# Sequence changes in a minibinder against a CheW-like domain

The target was the CheW-like domain-containing protein of Priestia megaterium.

Target sequence: MMKILTFYINNKKYGVSIDNIITIEKNDRKITDIPKTNSIIRGVVNVRSRICPVIDLRMYLENEENELNEDKKLILFDINEKNGALLVDNTDNIMDVDTENIEEFESDRVKTKVVNQDNDVFVLIEINDFDDFLEH

Starting binder sequence: MSKKQQVRQLVLDVVQAHADRRIRALEKRGDAAGVRRVQRENEQEKAGLREEFRLEDEAERNQ

A model of the two together, with the target as the first chain:
């Protein structure tokens, strides 16, 4: 069994393991923009005296920048002593997922995990995939 | 759409998203040949996945 936090991007459900999740906050903090185009890093926020890069999952998943308004959510995470935040449209629930209900698909460059449990079908996002975008 | 078909569509969508990120970078550089190459690679990758799905269905029918 894994505990998975579900969330939405453009009305599509996704999930992420809670193992590295610190907390969920409203996007009511000032994100400091970083000049770039086509970067999944939207900017940075200061949370609890730590500078967290903000990863725009809409850009990552749909090649389109998300809106920066207070209705959005930040999912704060920590991997390998680095902090980050996932910018999402809204969070949903934490659910227990049987690992037997996680299917893996591989192609030349892409590994995809999909949860198919009960009435839920969604892509499982691997937070470790963002390690290289983070700084100490 | 069945649950199996929903799963398969999500997989194809993720593969497309990966290709879209590569294409956008090439478009910013003005590399039209690179864009066309990535489009062909993406079509081939998705076709390979669809063939795998078809083979899985055949294997299940023969059980």

All structures and outcomes described here came from computational prediction, and none from measurements of binding.

## The target's Arg109 loop and neighbouring strands

The first round placed tyrosine at binder His18 and glutamine at Glu45, and the modelled interface deteriorated sharply against the starting design, which served as the reference. His18, on the first helix, had rested against target Arg109 and Val110. Glu45, on the second, had hydrogen-bonded to target Ser107 and the backbone of Asp108 and Arg109. The variant could not be placed reliably, so its own contacts were unknown.

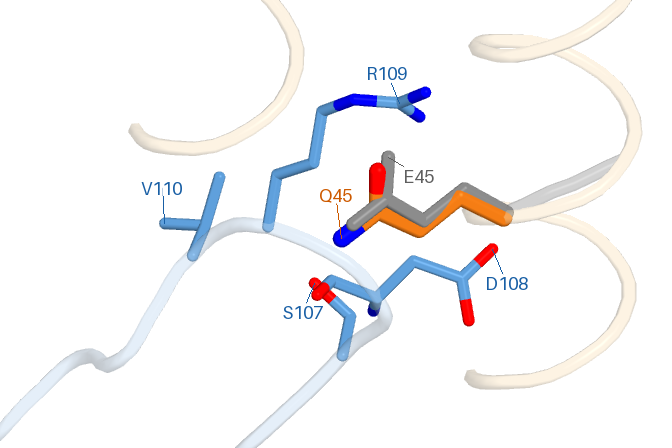
Glutamine in place of Glu45, overlaid on the earlier pose beside target Ser107 to Val110, with the old side chain gray, the new one orange and target residues blue. The close-ups each come from a single predicted structure, whose polar contacts are dashed; the description keeps to bonds found in a majority of the models.

Round two combined isoleucine in place of Glu41 with lysines in place of Glu45 and Phe53. The deterioration was again large, and no dependable binding mode emerged. Glu41 had formed a salt bridge with target Arg109, and Phe53 had lain against target Phe105. The second helix thus gave up an aromatic contact and both acids near the arginine, which Lys45 may also have repelled.

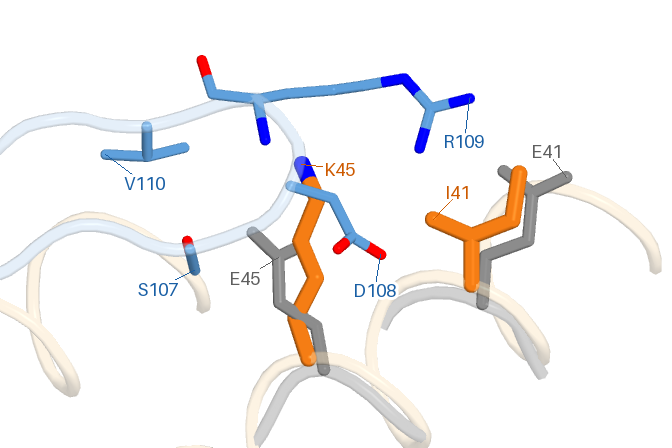
Lysine in place of Glu45 and isoleucine in place of Glu41, overlaid on the earlier pose beside target Ser107 to Val110.

With alanine in place of Leu10, in round three, the modelled interface was essentially unchanged. The leucine had reached from the first helix to target Val121, Phe122 and Val123, whereas alanine only grazed Val114 and Val123. A large hydrophobic side chain appeared dispensable here, although the change was not kept.

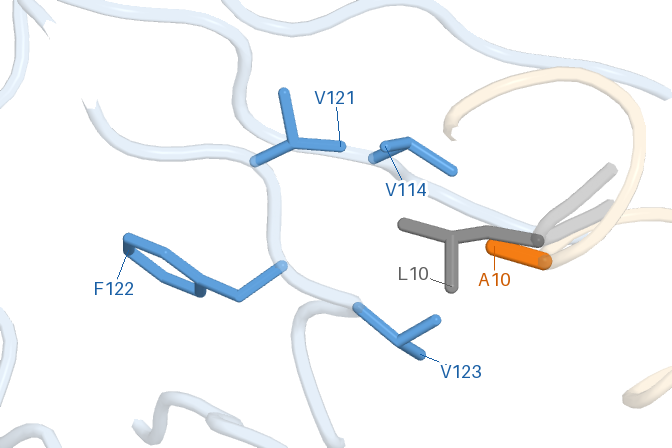
Alanine in place of Leu10, with target Val114, Val121, Phe122 and Val123.

Round four introduced glycine in place of Gln6 and glutamines in place of Arg24 and Glu41, and the modelled interface deteriorated severely, leaving the binder's position uncertain. Gln6 had only brushed target Val121, while Arg24 had lain against target Met59. The loss of the Glu41 salt bridge and the tendency of glycine to loosen helices were both plausible causes.

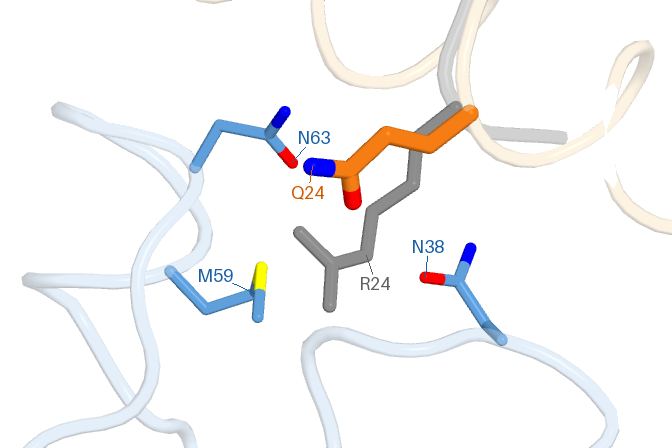
Glutamine in place of Arg24, with target Asn38, Met59 and Asn63.

Glycine in place of Glu41 was the sole change in round five, and the modelled interface deteriorated. No side chain remained to pair with target Arg109, and the prediction settled on no reliable arrangement. Position 41 therefore mattered by itself, perhaps through both charge and helix stability.

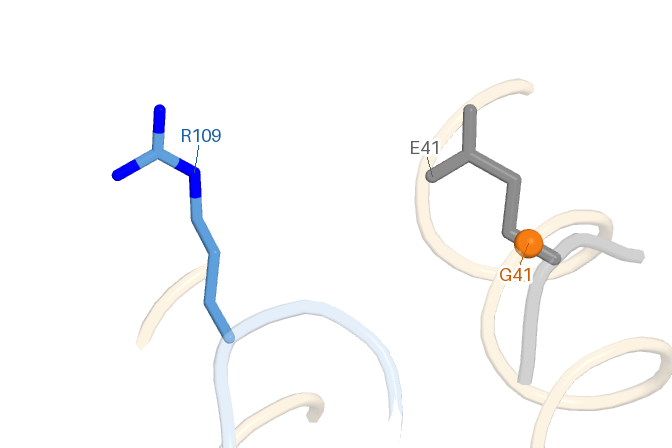
Glycine in place of Glu41, with target Arg109.

In round six, threonine in place of Val7, asparagine in place of Ala17 and aspartate in place of His18 brought a large deterioration, with no trustworthy placement. Val7 had sat against target Phe105, Val114 and Asn116, and Ala17 against target Leu61. All three changes made the contact face of the first helix more polar, which probably suited its largely hydrophobic partners poorly.

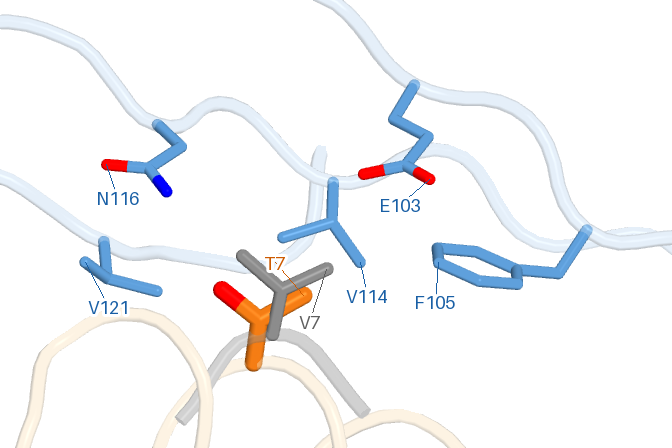
Threonine in place of Val7, with target Glu103, Phe105, Val114, Asn116 and Val121.

## The binder's amino terminus and flanking polar positions

Round seven tested arginine in place of Lys3, and the modelled interface improved greatly. The lysine had touched target Val121 and hydrogen-bonded to the backbone of target Asp118. Arginine preserved both contacts and added packing and a hydrogen bond with target Asn116, presumably because its broad guanidinium group can donate bonds in several directions. Elsewhere, binder Glu45 gained a salt bridge with target Arg109, which now lay against binder Glu41 instead of His18 and Arg22. This variant became the reference.

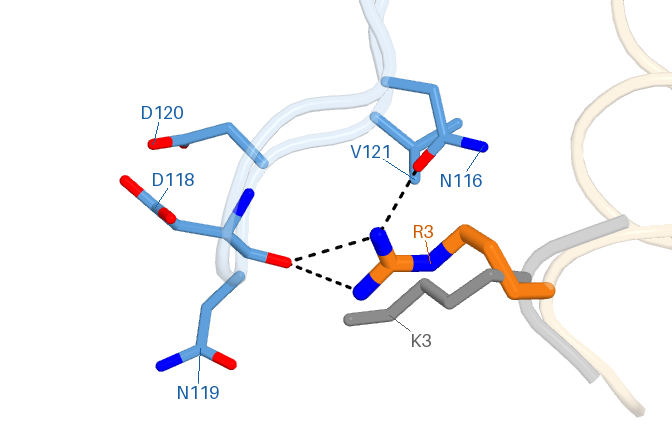
Arginine in place of Lys3, with target Asn116 and Asp118 to Val121.

Lysine in place of Gln6 and isoleucine in place of His18 followed in round eight. The modelled interface deteriorated sharply, and the complex could not be modelled with confidence. His18 had contacted target Val110, and a branched aliphatic residue may have fitted there less well than the flat imidazole ring, though a contribution from Lys6 could not be excluded.

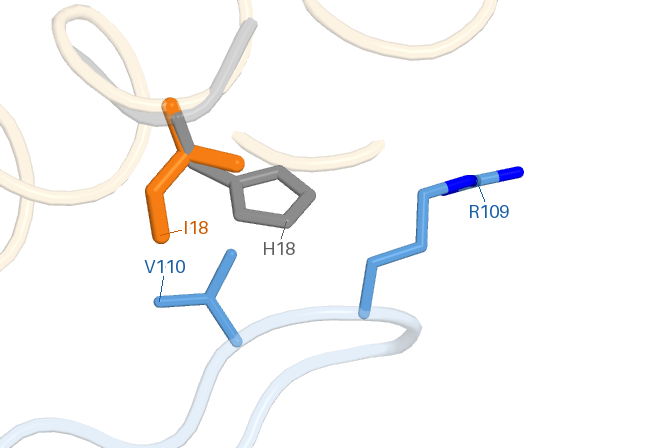
Isoleucine in place of His18, overlaid on the earlier pose beside target Arg109 and Val110.

Round nine put serine in place of Ala17, aspartate in place of Glu41 and arginine in place of Glu45, and the deterioration was severe. Both glutamates had formed salt bridges with target Arg109. Shortening one and reversing the charge of the other could explain why no reliable pose remained, and serine also brought a hydroxyl to the position facing target Leu61.

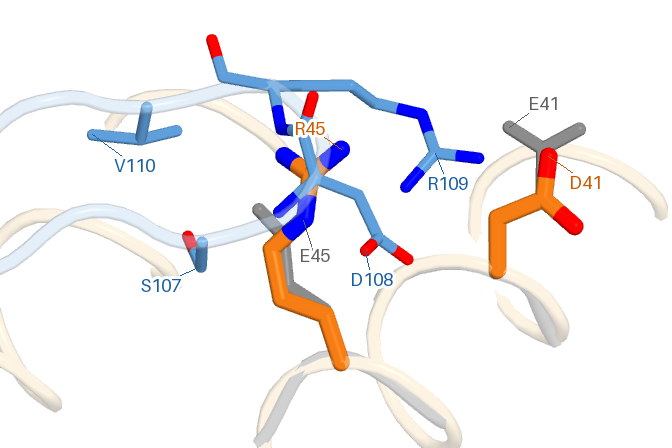
Arginine in place of Glu45 and aspartate in place of Glu41, overlaid on the earlier pose beside target Ser107 to Val110.

In round ten, leucine in place of Asp13 caused the modelled interface to deteriorate. The aspartate had formed a salt bridge from the first helix to target Lys12, against which leucine could only pack. The bridge between binder Glu45 and target Arg109 also disappeared. Nonpolar contact seemed an inadequate substitute for the charge pair.

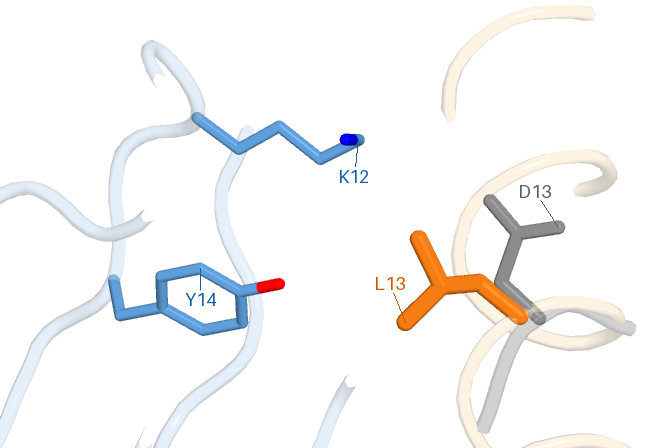
Leucine in place of Asp13, with target Lys12 and Tyr14.

Round eleven paired methionine in place of Gln6 with serine in place of Arg22, and the modelled interface again deteriorated. Methionine made fuller contact with target Val121, while serine removed a positive charge near target Arg109 and had no lasting contact of its own. Both effects might have been expected to help, so the contacts did not explain the result.

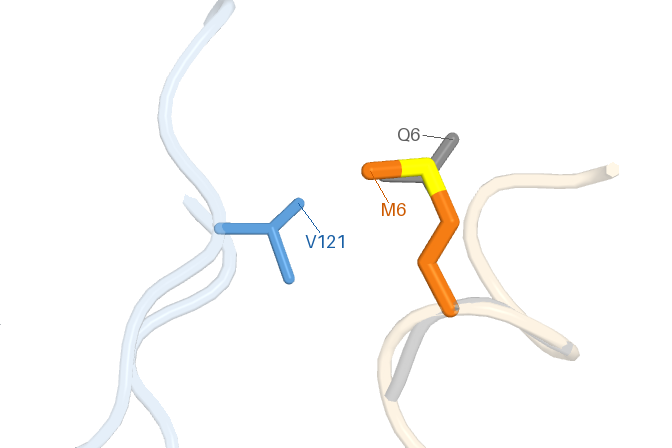
Methionine in place of Gln6, with target Val121.

Lysine in place of Arg3 and glutamine in place of Glu41, in round twelve, produced a large deterioration. The first change undid the arginine that had bonded to target Asn116, and the second neutralized a partner of target Arg109. This variant could not be placed reliably, although it differed from the starting design only by Gln41, which suggested that the charge itself mattered.

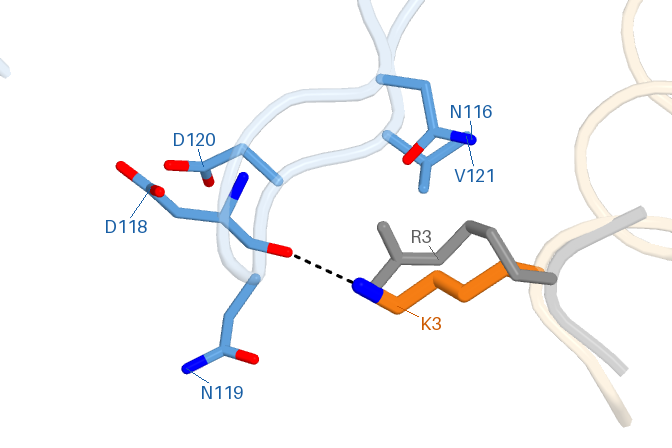
Lysine in place of Arg3, with target Asn116 and Asp118 to Val121.

Round thirteen brought leucine in place of Arg3 and histidines in place of Arg24 and Glu45. The modelled interface deteriorated greatly, and the binding mode was unresolved. A leucine side chain could not reproduce the hydrogen bonds of Arg3, nor could histidine supply the negative charge of Glu45. Arg24 had also bonded to target Asn63, so several anchoring points were altered at once.

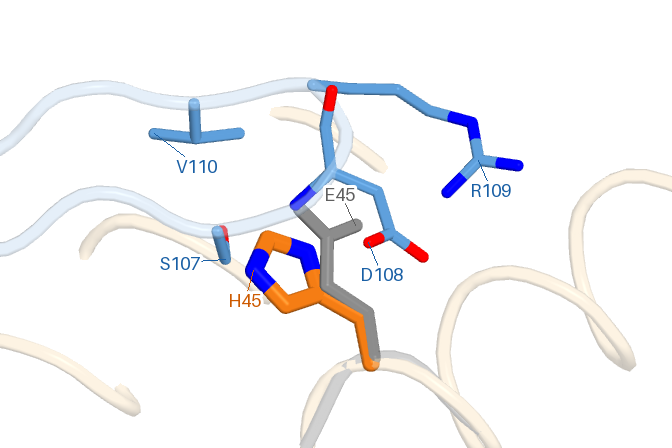
Histidine in place of Glu45, overlaid on the earlier pose beside target Ser107 to Val110.

## The target's strand surface and the periphery

In round fourteen, with alanines in place of Val11 and Leu26, the modelled interface improved. Val11 had contacted target Phe105 and Thr112, and alanine retained only Phe105. Position 26, later in the first helix, had no persistent target contact before or after. Binder Glu45 also lost its hydrogen bond to target Ser107, so the contacts offered little explanation, although alanine's strong helical preference may have contributed. Both changes were carried forward in the new reference.

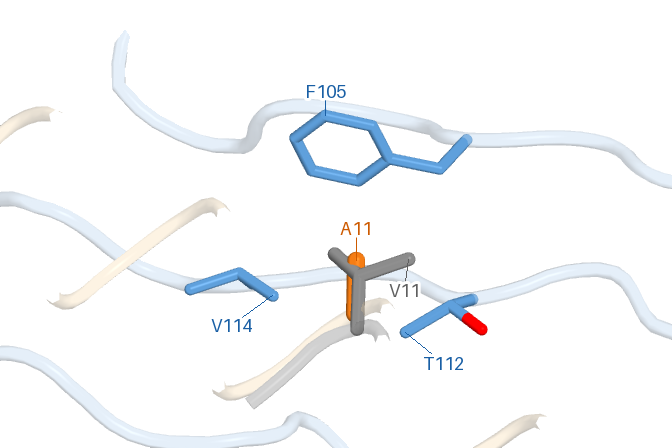
Alanine in place of Val11, with target Phe105, Thr112 and Val114.

Serine in place of Asp31, in round fifteen, left the modelled interface much as it was. Neither residue engaged the target steadily from this binder loop, consistent with a tolerant position, and the reference was retained.

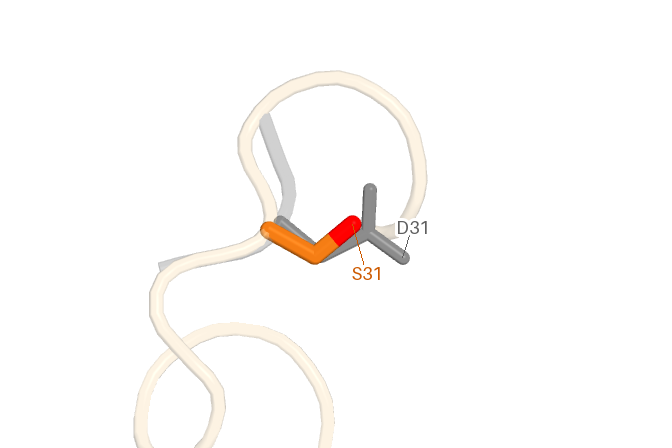
Serine in place of Asp31, with no target residue near enough to be drawn.

Round sixteen tested tryptophan in place of Glu41, and the modelled interface deteriorated sharply. Glutamate had provided both packing and a salt bridge to target Arg109, whereas the variant yielded no credible pose. Although aromatic rings can stack against arginine, the bulky indole apparently could not replace the carboxylate.

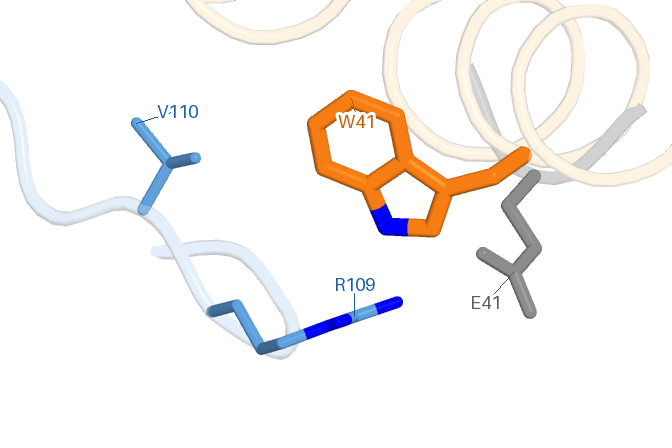
Tryptophan in place of Glu41, with target Arg109 and Val110.

Round seventeen combined lysine in place of Leu10, asparagine in place of Asp20 and lysine in place of Glu52, and the modelled interface improved. Lys10 lost target Phe122 but still lay against Val114, Val121 and Val123, probably through its aliphatic stem, and Asn20 kept the contact with target Asn63. Where Glu52 had scarcely reached target Glu106, Lys52 hydrogen-bonded to its backbone. Binder Glu45 also regained its bond to target Ser107 and added one to the backbone of Val110. A more positive binder may have suited this acidic target, but no single change could be credited. All three entered the reference.

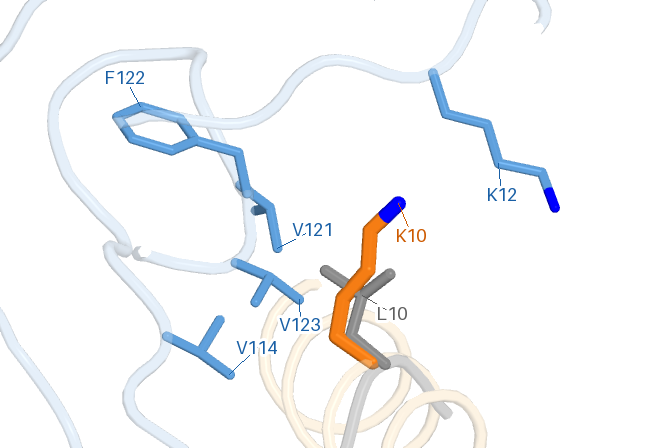
Lysine in place of Leu10, with target Lys12, Val114 and Val121 to Val123.

Methionine in place of Gln6 returned alone in round eighteen, made no appreciable difference, and was not retained. It again packed against target Val121, while binder Arg3 lost its packing with target Asn116. This pointed to Ser22 as the likelier liability in round eleven, although the reference had since changed.

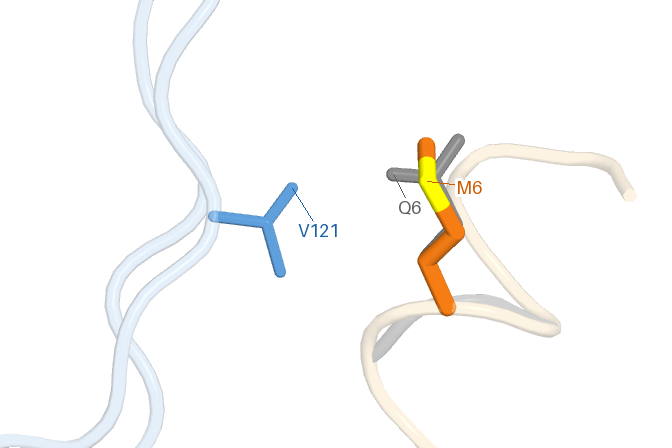
Methionine in place of Gln6, beside target Val121.

In round nineteen, phenylalanine in place of Arg21 and tyrosine in place of Glu41 led to a large deterioration. Arg21 had lain against target Tyr60 and hydrogen-bonded to its backbone, whereas phenylalanine met target Asn38, Ile40 and Phe133. Tyr41 still touched target Arg109 but formed no salt bridge. The new aromatic contacts apparently did not compensate for the polar ones lost.

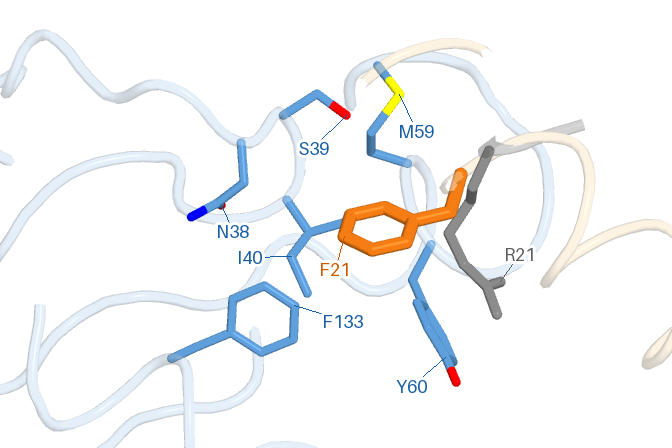
Phenylalanine in place of Arg21, with target Asn38 to Ile40, Met59, Tyr60 and Phe133.

## The interface as a whole

The best design was the reference established in round seventeen, which differed from the start by Arg3, Lys10, Ala11, Asn20, Ala26 and Lys52. Its modelled interface was greatly improved over the starting one and was predicted with confidence.

Final binder sequence: MSRKQQVRQKALDVVQAHANRRIRAAEKRGDAAGVRRVQRENEQEKAGLREKFRLEDEAERNQ

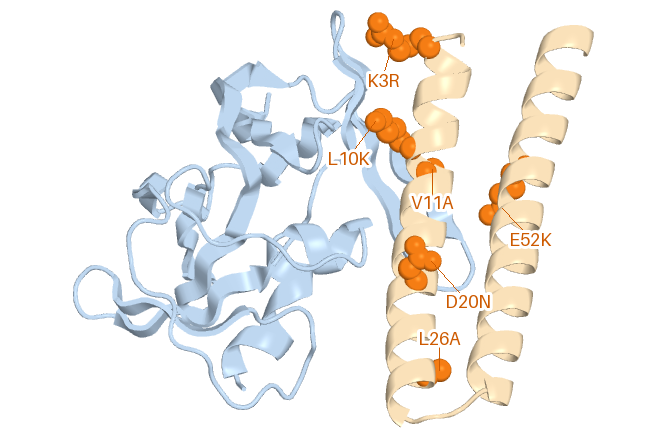
The final complex, with the target pale blue, the binder pale orange and side chains that differ from the start shown as orange spheres.

The predictions favored, most consistently, glutamates at binder positions 41 and 45, facing target Arg109 and the backbone around it. Every variant that replaced either one deteriorated, although only position 41 was tested alone. At binder position 3 they favored arginine over lysine, with hydrogen bonds to target Asn116 and Asp118, and this was the only gain traced to a single change.

Between these polar anchors, binder Val7, Ala11, Val14, Val15, Ala17 and Phe53 presented a nonpolar surface to target residues including Leu61, Phe105, Val110 and Val123. Greater bulk was not necessarily preferred, since position 10 tolerated alanine and methionine at position 6 added nothing. Lysines at binder positions 10 and 52 were favored as part of a combined change.

At the margins, the predictions supported keeping binder Asp13 opposite target Lys12 and, on the weaker evidence of combined changes, binder His18, Arg21, Arg22 and Arg24. They disfavored neutralizing or reversing the acidic pair, and exchanging salt bridges or backbone hydrogen bonds for hydrophobic bulk.